Q: A tyrosine in a loop of the target, the endonuclease SmrB from Buchnera aphidicola, has the helices of a 74-residue minibinder resting against it.

The target sequence is: MNIKKKIKIKNKLIFKKWLNGTKKIVQDTIYHIKNSYSSCYSYKKIQSYQENLHSDYFSYNNLNKKFNNNPLYYIRYKREINRLKKLKKGYYVPKLFLDVHGFTQYQTRKELGKLMYFCIKKKINCVNIMHGYGKNILKRQIPIWLSRHPNVVAFHQSPKYFGNDAAILVLIDF

The starting binder is: SRVARNRRRIARLLGEAHRIAMAQMPPGSRMVEASPALVAVMRELQEARRDMGGVSDAELDRLQRELEREARRQ

Folding the sequences together gives this model.
Amino acid sequence: MNIKKKIKIKNKLIFKKWLNGTKKIVQDTIYHIKNSYSSCYSYKKIQSYQENLHSDYFSYNNLNKKFNNNPLYYIRYKREINRLKKLKKGYYVPKLFLDVHGFTQYQTRKELGKLMYFCIKKKINCVNIMHGYGKNILKRQIPIWLSRHPNVVAFHQSPKYFGNDAAILVLIDF
Amino acid sequence: SRVARNRRRIARLLGEAHRIAMAQMPPGSRMVEASPALVAVMRELQEARRDMGGVSDAELDRLQRELEREARRQ
Repeated sequence: MNIKKKIKIKNKLIFKKWLNGTKKIVQDTIYHIKNSYSSCYSYKKIQSYQENLHSDYFSYNNLNKKFNNNPLYYIRYKREINRLKKLKKGYYVPKLFLDVHGFTQYQTRKELGKLMYFCIKKKINCVNIMHGYGKNILKRQIPIWLSRHPNVVAFHQSPKYFGNDAAILVLIDF
Repeated sequence: SRVARNRRRIARLLGEAHRIAMAQMPPGSRMVEASPALVAVMRELQEARRDMGGVSDAELDRLQRELEREARRQ
């Protein structure tokens, strides 16, 4: 079997494995916990209420605050600038990824509330939020909203491999 | 050269991180936890960047001065 035939067969096997692995990764990556809570209706109401408490921090009118830095950065307490330096250097590995490109501002605020709830519950201190480019509405608004949430301590434009200036790398404290 | 080898290692690791990050966000899913493969690549990337000194000192100094100016205004 010549080298070209071997490569073609290998690529076909890699493609089939990729398709099967994509399905498995989705199931493994998304689950959680197969939750024994499927019958608890009041537990869903409590979770929804707590998610809404987080999203309420994002409802404020934002026209007076702008982030002018390029690359984008923010630190809540200036004395903790070393945490921002570590975030930029990649010392914090994002454990959760959120993609809100194409969402309305309302949808985005709700998803950010779910994100904050999940991070606090799971003790996840670093996340990546992809907002995309579009008309730059979310690119401008998400930093303003994040700066208002008390558990958000820092954020910086994501590195190229996580979306560059279409995404934000966020440090969360508990 | 050691510098050239480290640059190629970082370029490879950046490409792997991007590929894995894109692959773990399947259609219809908006929020997903980082896979063990992504965490492993990120740790290797941190090591490779440490070997090259990471972010330049000039960039760190600029960021620090910017934040100190904002602190005085508040």

How do they fit together?

A: Every structure and binding outcome here is a computed prediction, not a measurement. That tyrosine is target Y161, met by binder L14, A17, H18 and L45. Binder residues 30 to 34 pair with a target strand through backbone hydrogen bonds to K95, F97 and D99. Each design is compared with its parent, the best design so far.

Q: The first design changes R to M at position 30 and Q to R at position 64. Loop residue R30 forms a salt bridge with target D99 and touches F103, while Q64, in helix 3, meets target I81. What happens?

A: Predicted binding is reduced. The binder shifts, and M30 keeps only the backbone bond to target D99, while R64 grazes target Y161. Lost packing at either position could be responsible.

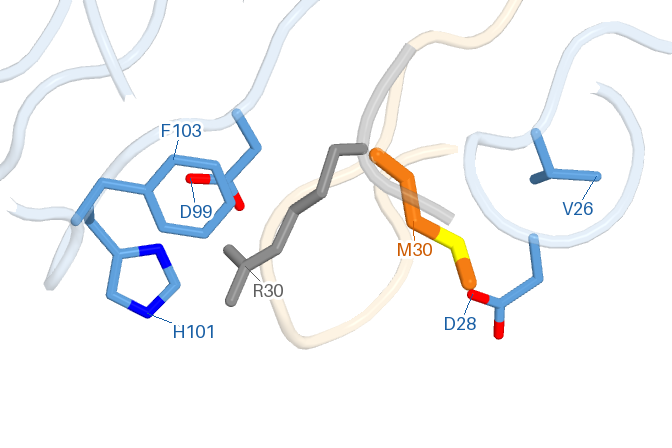
R to M at position 30, with the old side chain gray, the new one orange, and target residues including D99, H101 and F103 blue. In every panel, a dashed line is a polar contact in that particular model; the text follows the consensus of the predictions, so the two can differ.

Q: What about R to K at position 30, with L to R at position 63, where the helix 3 leucine brushes target I81?

A: Predicted binding is essentially unchanged, so the parent stays. In a shifted pose, K30 keeps the backbone bond and touches target F103, while R63 finds no lasting partner. The salt bridge is gone, which suggests it is dispensable here.

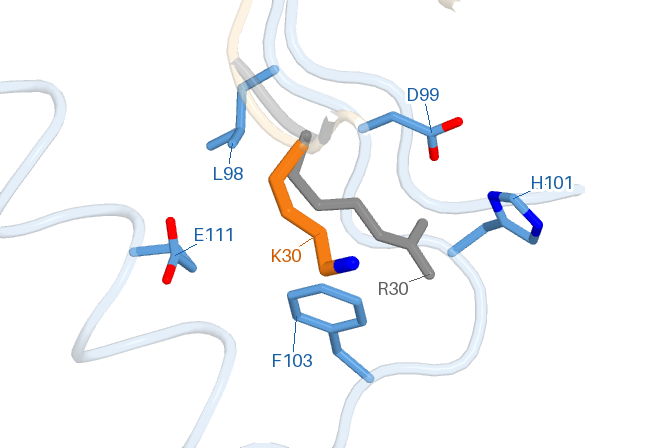
R to K at position 30, beside target D99, H101 and F103.

Q: Strand residue M31 lies against target L96, L98, K114 and L115. How does M to F at position 31 fare?

A: It reduces predicted binding. F31 trades target L98 for F118, and binder A71 leaves target K78. A flexible methionine probably fits this largely nonpolar patch better than a rigid ring.

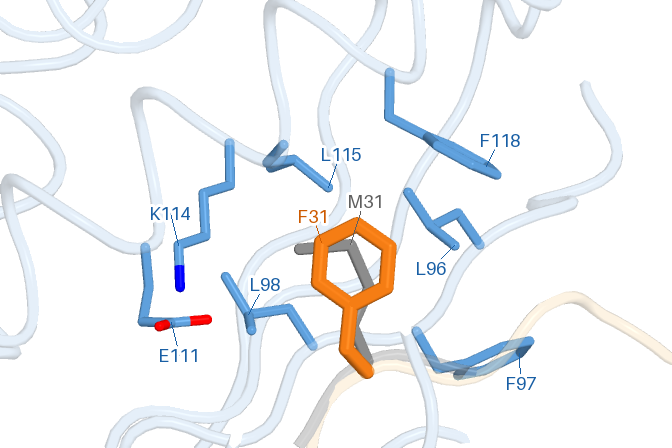
M to F at position 31, among target L96, L98, K114, L115 and F118.

Q: In helix 2, R49 hydrogen-bonds to the backbone of target K89. What does R to K at position 49 do?

A: Predicted binding is improved, and this becomes the parent. K49 keeps that bond, and binder H18 gains one to the backbone of target Y161. The smaller charged group may let the helices settle more favorably.

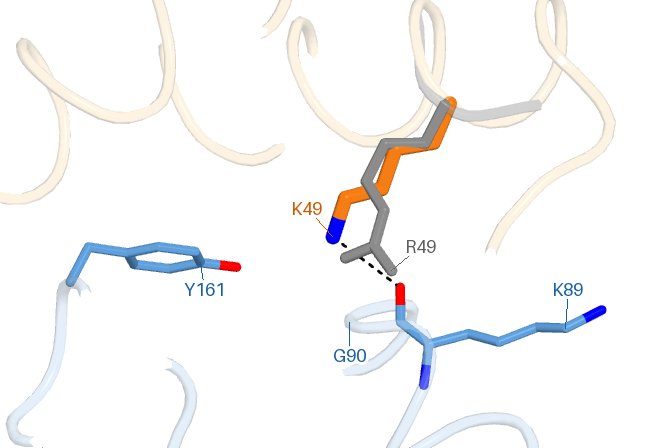
R to K at position 49, near target K89, G90 and Y161.

Q: Next come M to Q at position 25 and L to H at position 45. Loop residue M25 rests on target F97, and L45, in helix 2, now skims target Y161.

A: Together they reduce predicted binding. H45 packs against Y161, but Q25 has no stable contact, the pose shifts, and binder H18 loses its new bond. Polar replacements may suit this aromatic surface less well, though neither is tested alone.

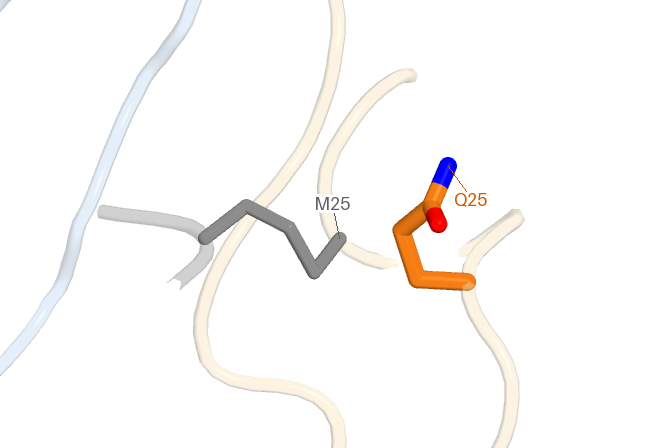
M to Q at position 25, with no target residue near enough to draw.

Q: Take L to Y at position 14, V to G at position 32 and Q to D at position 46. L14, in helix 1, touches target Y161, V32 pairs with target F97, and Q46, in helix 2, bonds to the target backbone at G90 and Y91.

A: Predicted binding is greatly reduced, and the binder cannot be placed reliably. Glycine may loosen the strand, and aspartate lacks glutamine's hydrogen-bond donor, but the mutations cannot be judged separately.

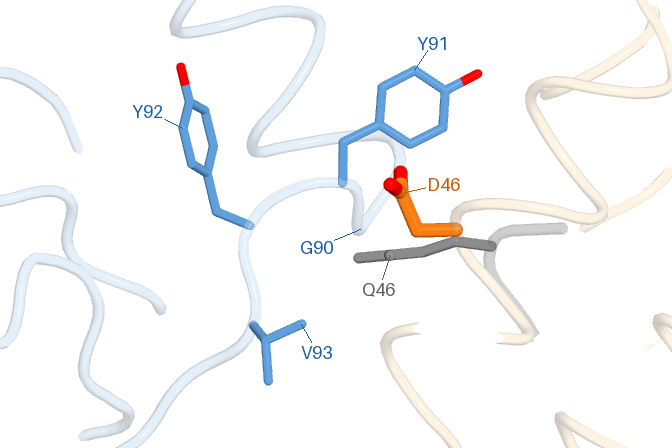
Q to D at position 46, with target G90, Y91, Y92 and V93.

Q: And Q to W at position 24, where the helix 1 glutamine only just reaches target F97?

A: Predicted binding is sharply reduced. W24 finds no steady partner and the binder shifts, with A21 losing target F162, M25 losing F97, and H18 its bond to Y161. The bulky ring may disturb how its neighbors sit.

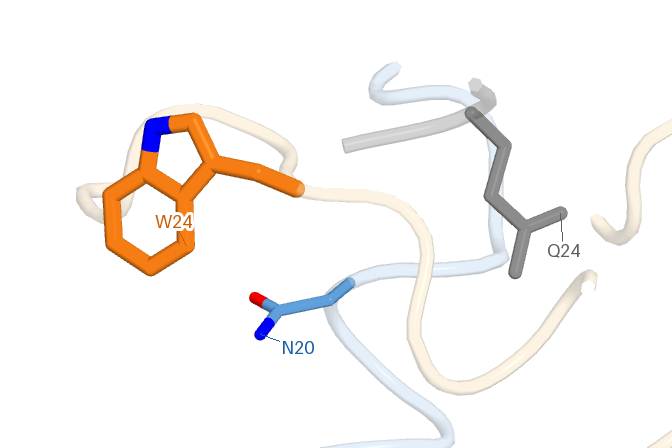
Q to W at position 24, near target N20.

Q: What of L to K at position 38 with L to A at position 67? L38, in helix 2, covers target F97 and F162, and L67, in helix 3, meets target Y73, I75 and I81.

A: This pair reduces predicted binding. The binder adopts a different pose, with K38 on target W18 and I25, and A67 on target L19. Giving up hydrophobic packing plausibly undermines the earlier arrangement.

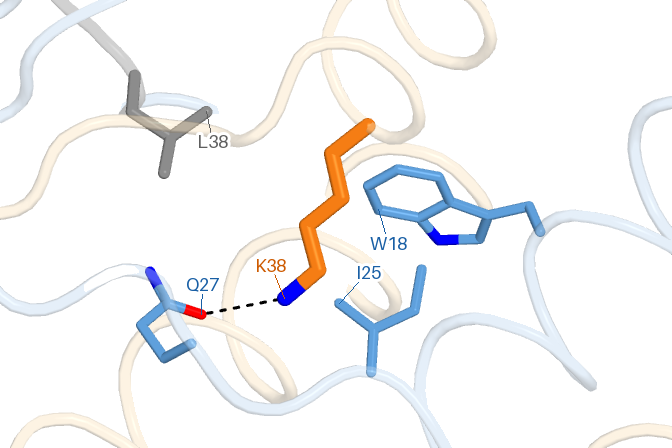
L to K at position 38, beside target W18, I25 and Q27.

Q: Another design has L to R at position 14, A to E at position 34 and L to I at position 60. L14 touches target Y161, loop residue A34 pairs with target K95, and L60, in helix 3, meets target K85 and K89.

A: Predicted binding is reduced by a wide margin. No trustworthy pose emerges, so contacts cannot explain it. New charges at packed positions are one possible cause.

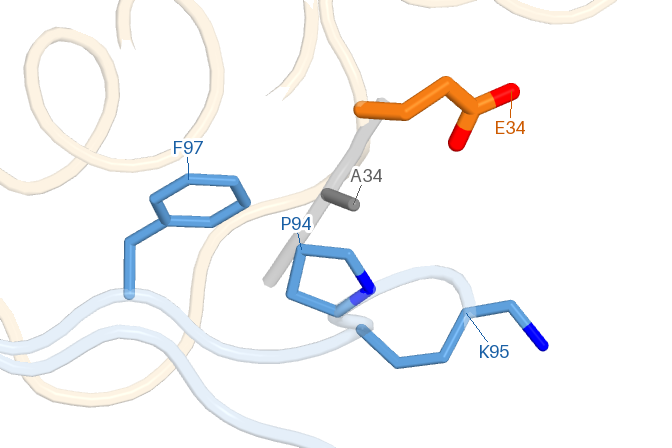
A to E at position 34, laid onto the parent's pose beside target P94, K95 and F97.

Q: How about M to R at position 25 and P to R at position 26? In that loop, M25 touches target F97 and P26 has no regular partner.

A: Predicted binding is improved, and both mutations carry forward. In a shifted pose, R25 meets target G21, and R26 grazes target T22, K23 and T29. Binder R30 gains a bond to the backbone of target H101, while binder H18 leaves Y161. The gain may come from rearranging the loop, with neither arginine singled out.

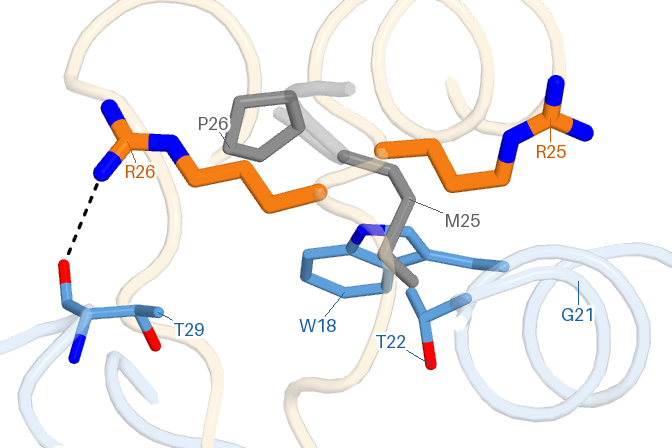
M to R at position 25 and P to R at position 26, near target W18, G21, T22 and T29.

Q: M42, in helix 2, sits against target V93, F97 and F162. What follows from M to I at position 42?

A: It improves predicted binding and joins the parent. I42 touches the same residues, while binder R50 gains a bond to the backbone of target K89. The branched side chain may seat the helix better in this particular parent.

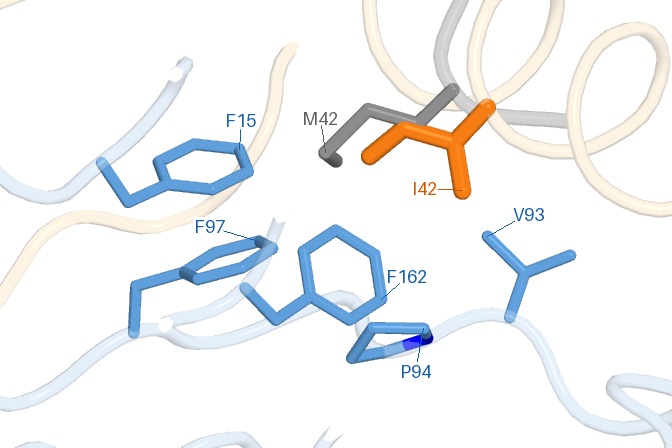
M to I at position 42, among target V93, F97 and F162.

Q: Now H to F at position 18, Q to L at position 46 and M to P at position 52. Here H18, in helix 1, touches target I14 and K17, Q46 meets target G90 and bonds to the Y92 backbone, and loop residue M52 has no consistent contact.

A: Predicted binding is improved, making this the parent. The pose shifts, putting F18 on target F97, M130 and F162, and L46 on target G90 and Y161, while P52 stays free. Binder A21 and M22 also reach F97. Better hydrophobic coverage is a likely reason, but the credit belongs to the set.

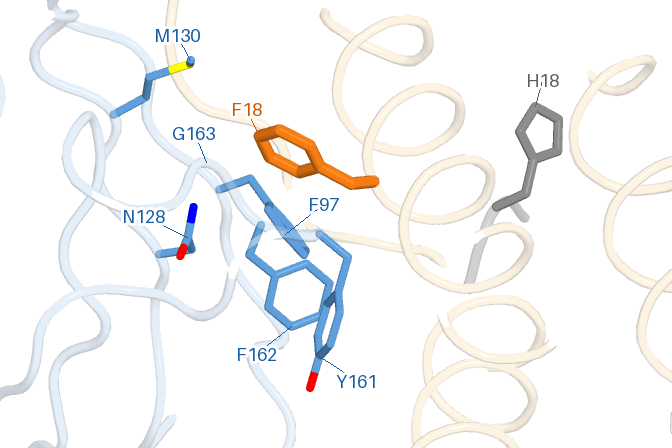
H to F at position 18, facing target F97, M130, Y161 and F162.

Q: What about L to V at position 14 and V to I at position 32? L14 touches target Y161, and V32 both pairs with and leans on target F97.

A: Predicted binding is reduced. V14 still reaches Y161, but I32 keeps only the backbone bond, and binder A34 also loses F97. Side-chain size may matter at one or both positions.

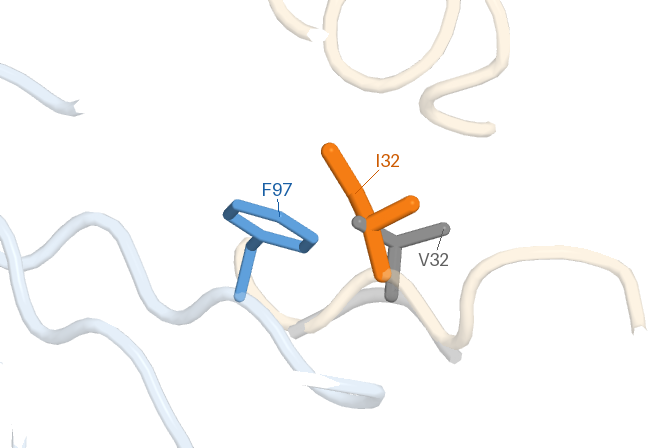
V to I at position 32, beside target F97.

Q: R43, in helix 2, rests on target V93. Does R to K at position 43 matter?

A: It leaves predicted binding about unchanged and is not kept. K43 also touches V93, presumably because either long side chain supplies enough nonpolar surface.

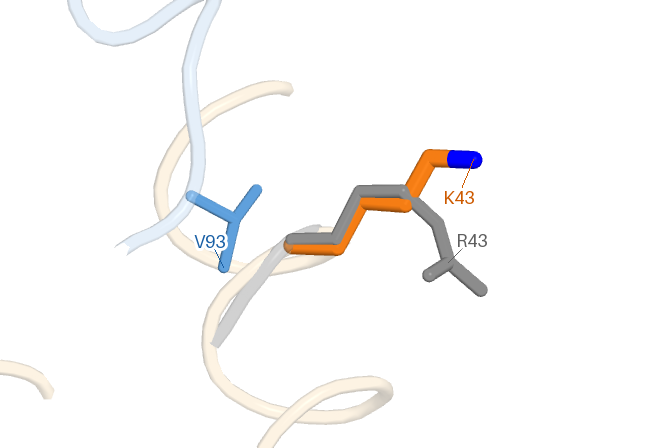
R to K at position 43, beside target V93.

Q: Consider F to E at position 18 with R to Q at position 50. F18 covers target F97, M130 and F162, while R50, in helix 2, bonds to the target backbone at K89 and G90 and touches Y91.

A: Predicted binding is roughly unchanged, and the parent stands. E18 still meets F97 and F162, and Q50 keeps the K89 bond and Y91 contact. Apparently neither the ring nor the arginine is essential.

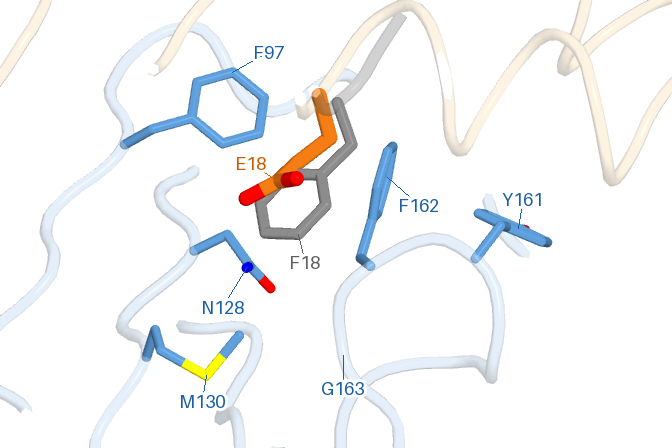
F to E at position 18, near target F97, M130 and F162.

Q: And F to L at position 18 alone, on that same patch?

A: With predicted binding practically unchanged, F18 stays. L18 holds target F97 and F162 without M130, which suggests that reaching M130 adds little.

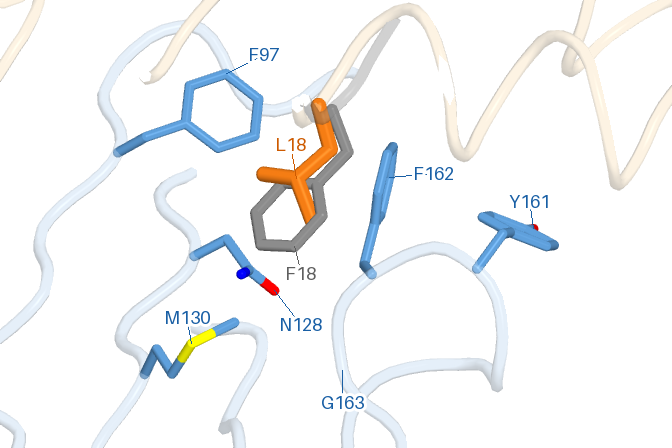
F to L at position 18, near target F97, M130 and F162.

Q: I42 now touches only target V93. What does the reversal, I to M at position 42, do?

A: Predicted binding is about unchanged, so I42 remains. M42 adds target F97 and F162 to no evident benefit. Isoleucine's earlier advantage seems to depend on the surrounding sequence and pose.

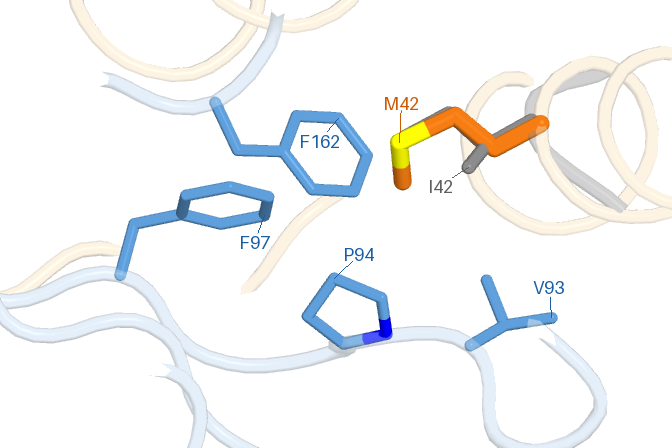
I to M at position 42, among target V93, F97 and F162.

Q: What about F to I at position 18, replacing the ring that lies on target F97, M130 and F162?

A: Again predicted binding is effectively unchanged, and the parent is retained. I18 keeps F97 and F162, so this patch appears to accept varied shapes.

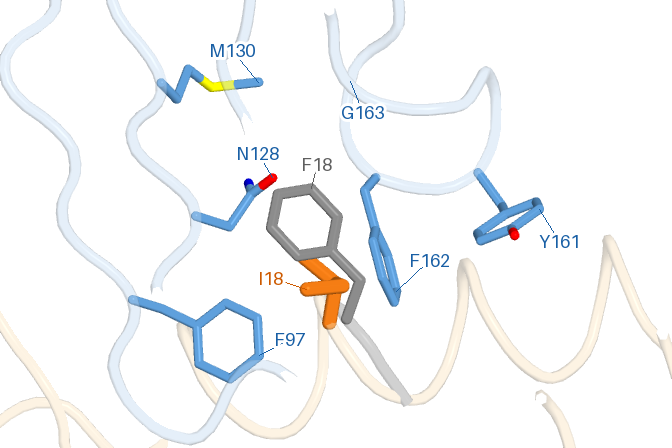
F to I at position 18, near target F97, M130 and F162.

Q: Which design comes out best?

A: The one carrying F18, R25, R26, I42, L46, K49 and P52, whose predicted binding is greatly improved over the start, with a confidently modelled interface.

Its sequence is: SRVARNRRRIARLLGEAFRIAMAQRRPGSRMVEASPALVAVIRELLEAKRDPGGVSDAELDRLQRELEREARRQ

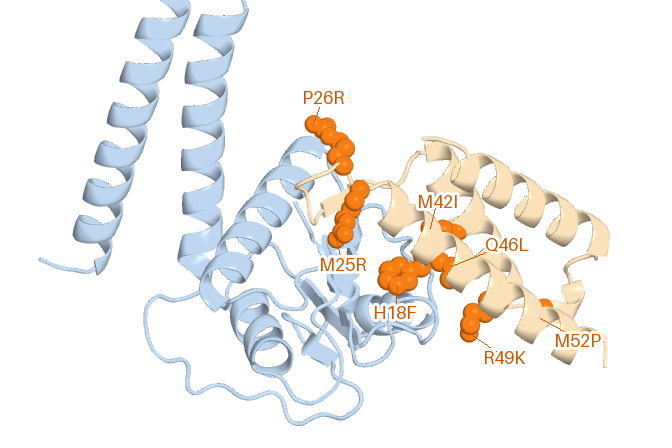
The final complex, with the target pale blue, the binder pale orange, and side chains that differ from the start as orange spheres.

Q: So what does this target want from a binder?

A: The predictions favor a short strand paired with the target backbone at K95, F97 and D99. Along it, they favor arginine or lysine at binder position 30 against target F103, and methionine over phenylalanine at 31. V32 and A34 are worth keeping, though they are only changed alongside other positions.

They also favor mostly nonpolar cover for target F97, Y161 and F162, supplied by binder L14, F18, A21, M22 and L46. Position 18 is tolerant, and either isoleucine or methionine serves at 42 against target V93. Around this core, binder R25 forms a salt bridge with target D99, K49 leans on Y161, and R50 bonds to the target backbone at K89 and G90.

The predictions disfavor tryptophan at 24. Less certainly, because those mutations come in combinations, they argue against glycine in the strand, aspartate at 46, and charges at binder positions 14, 34 and 38.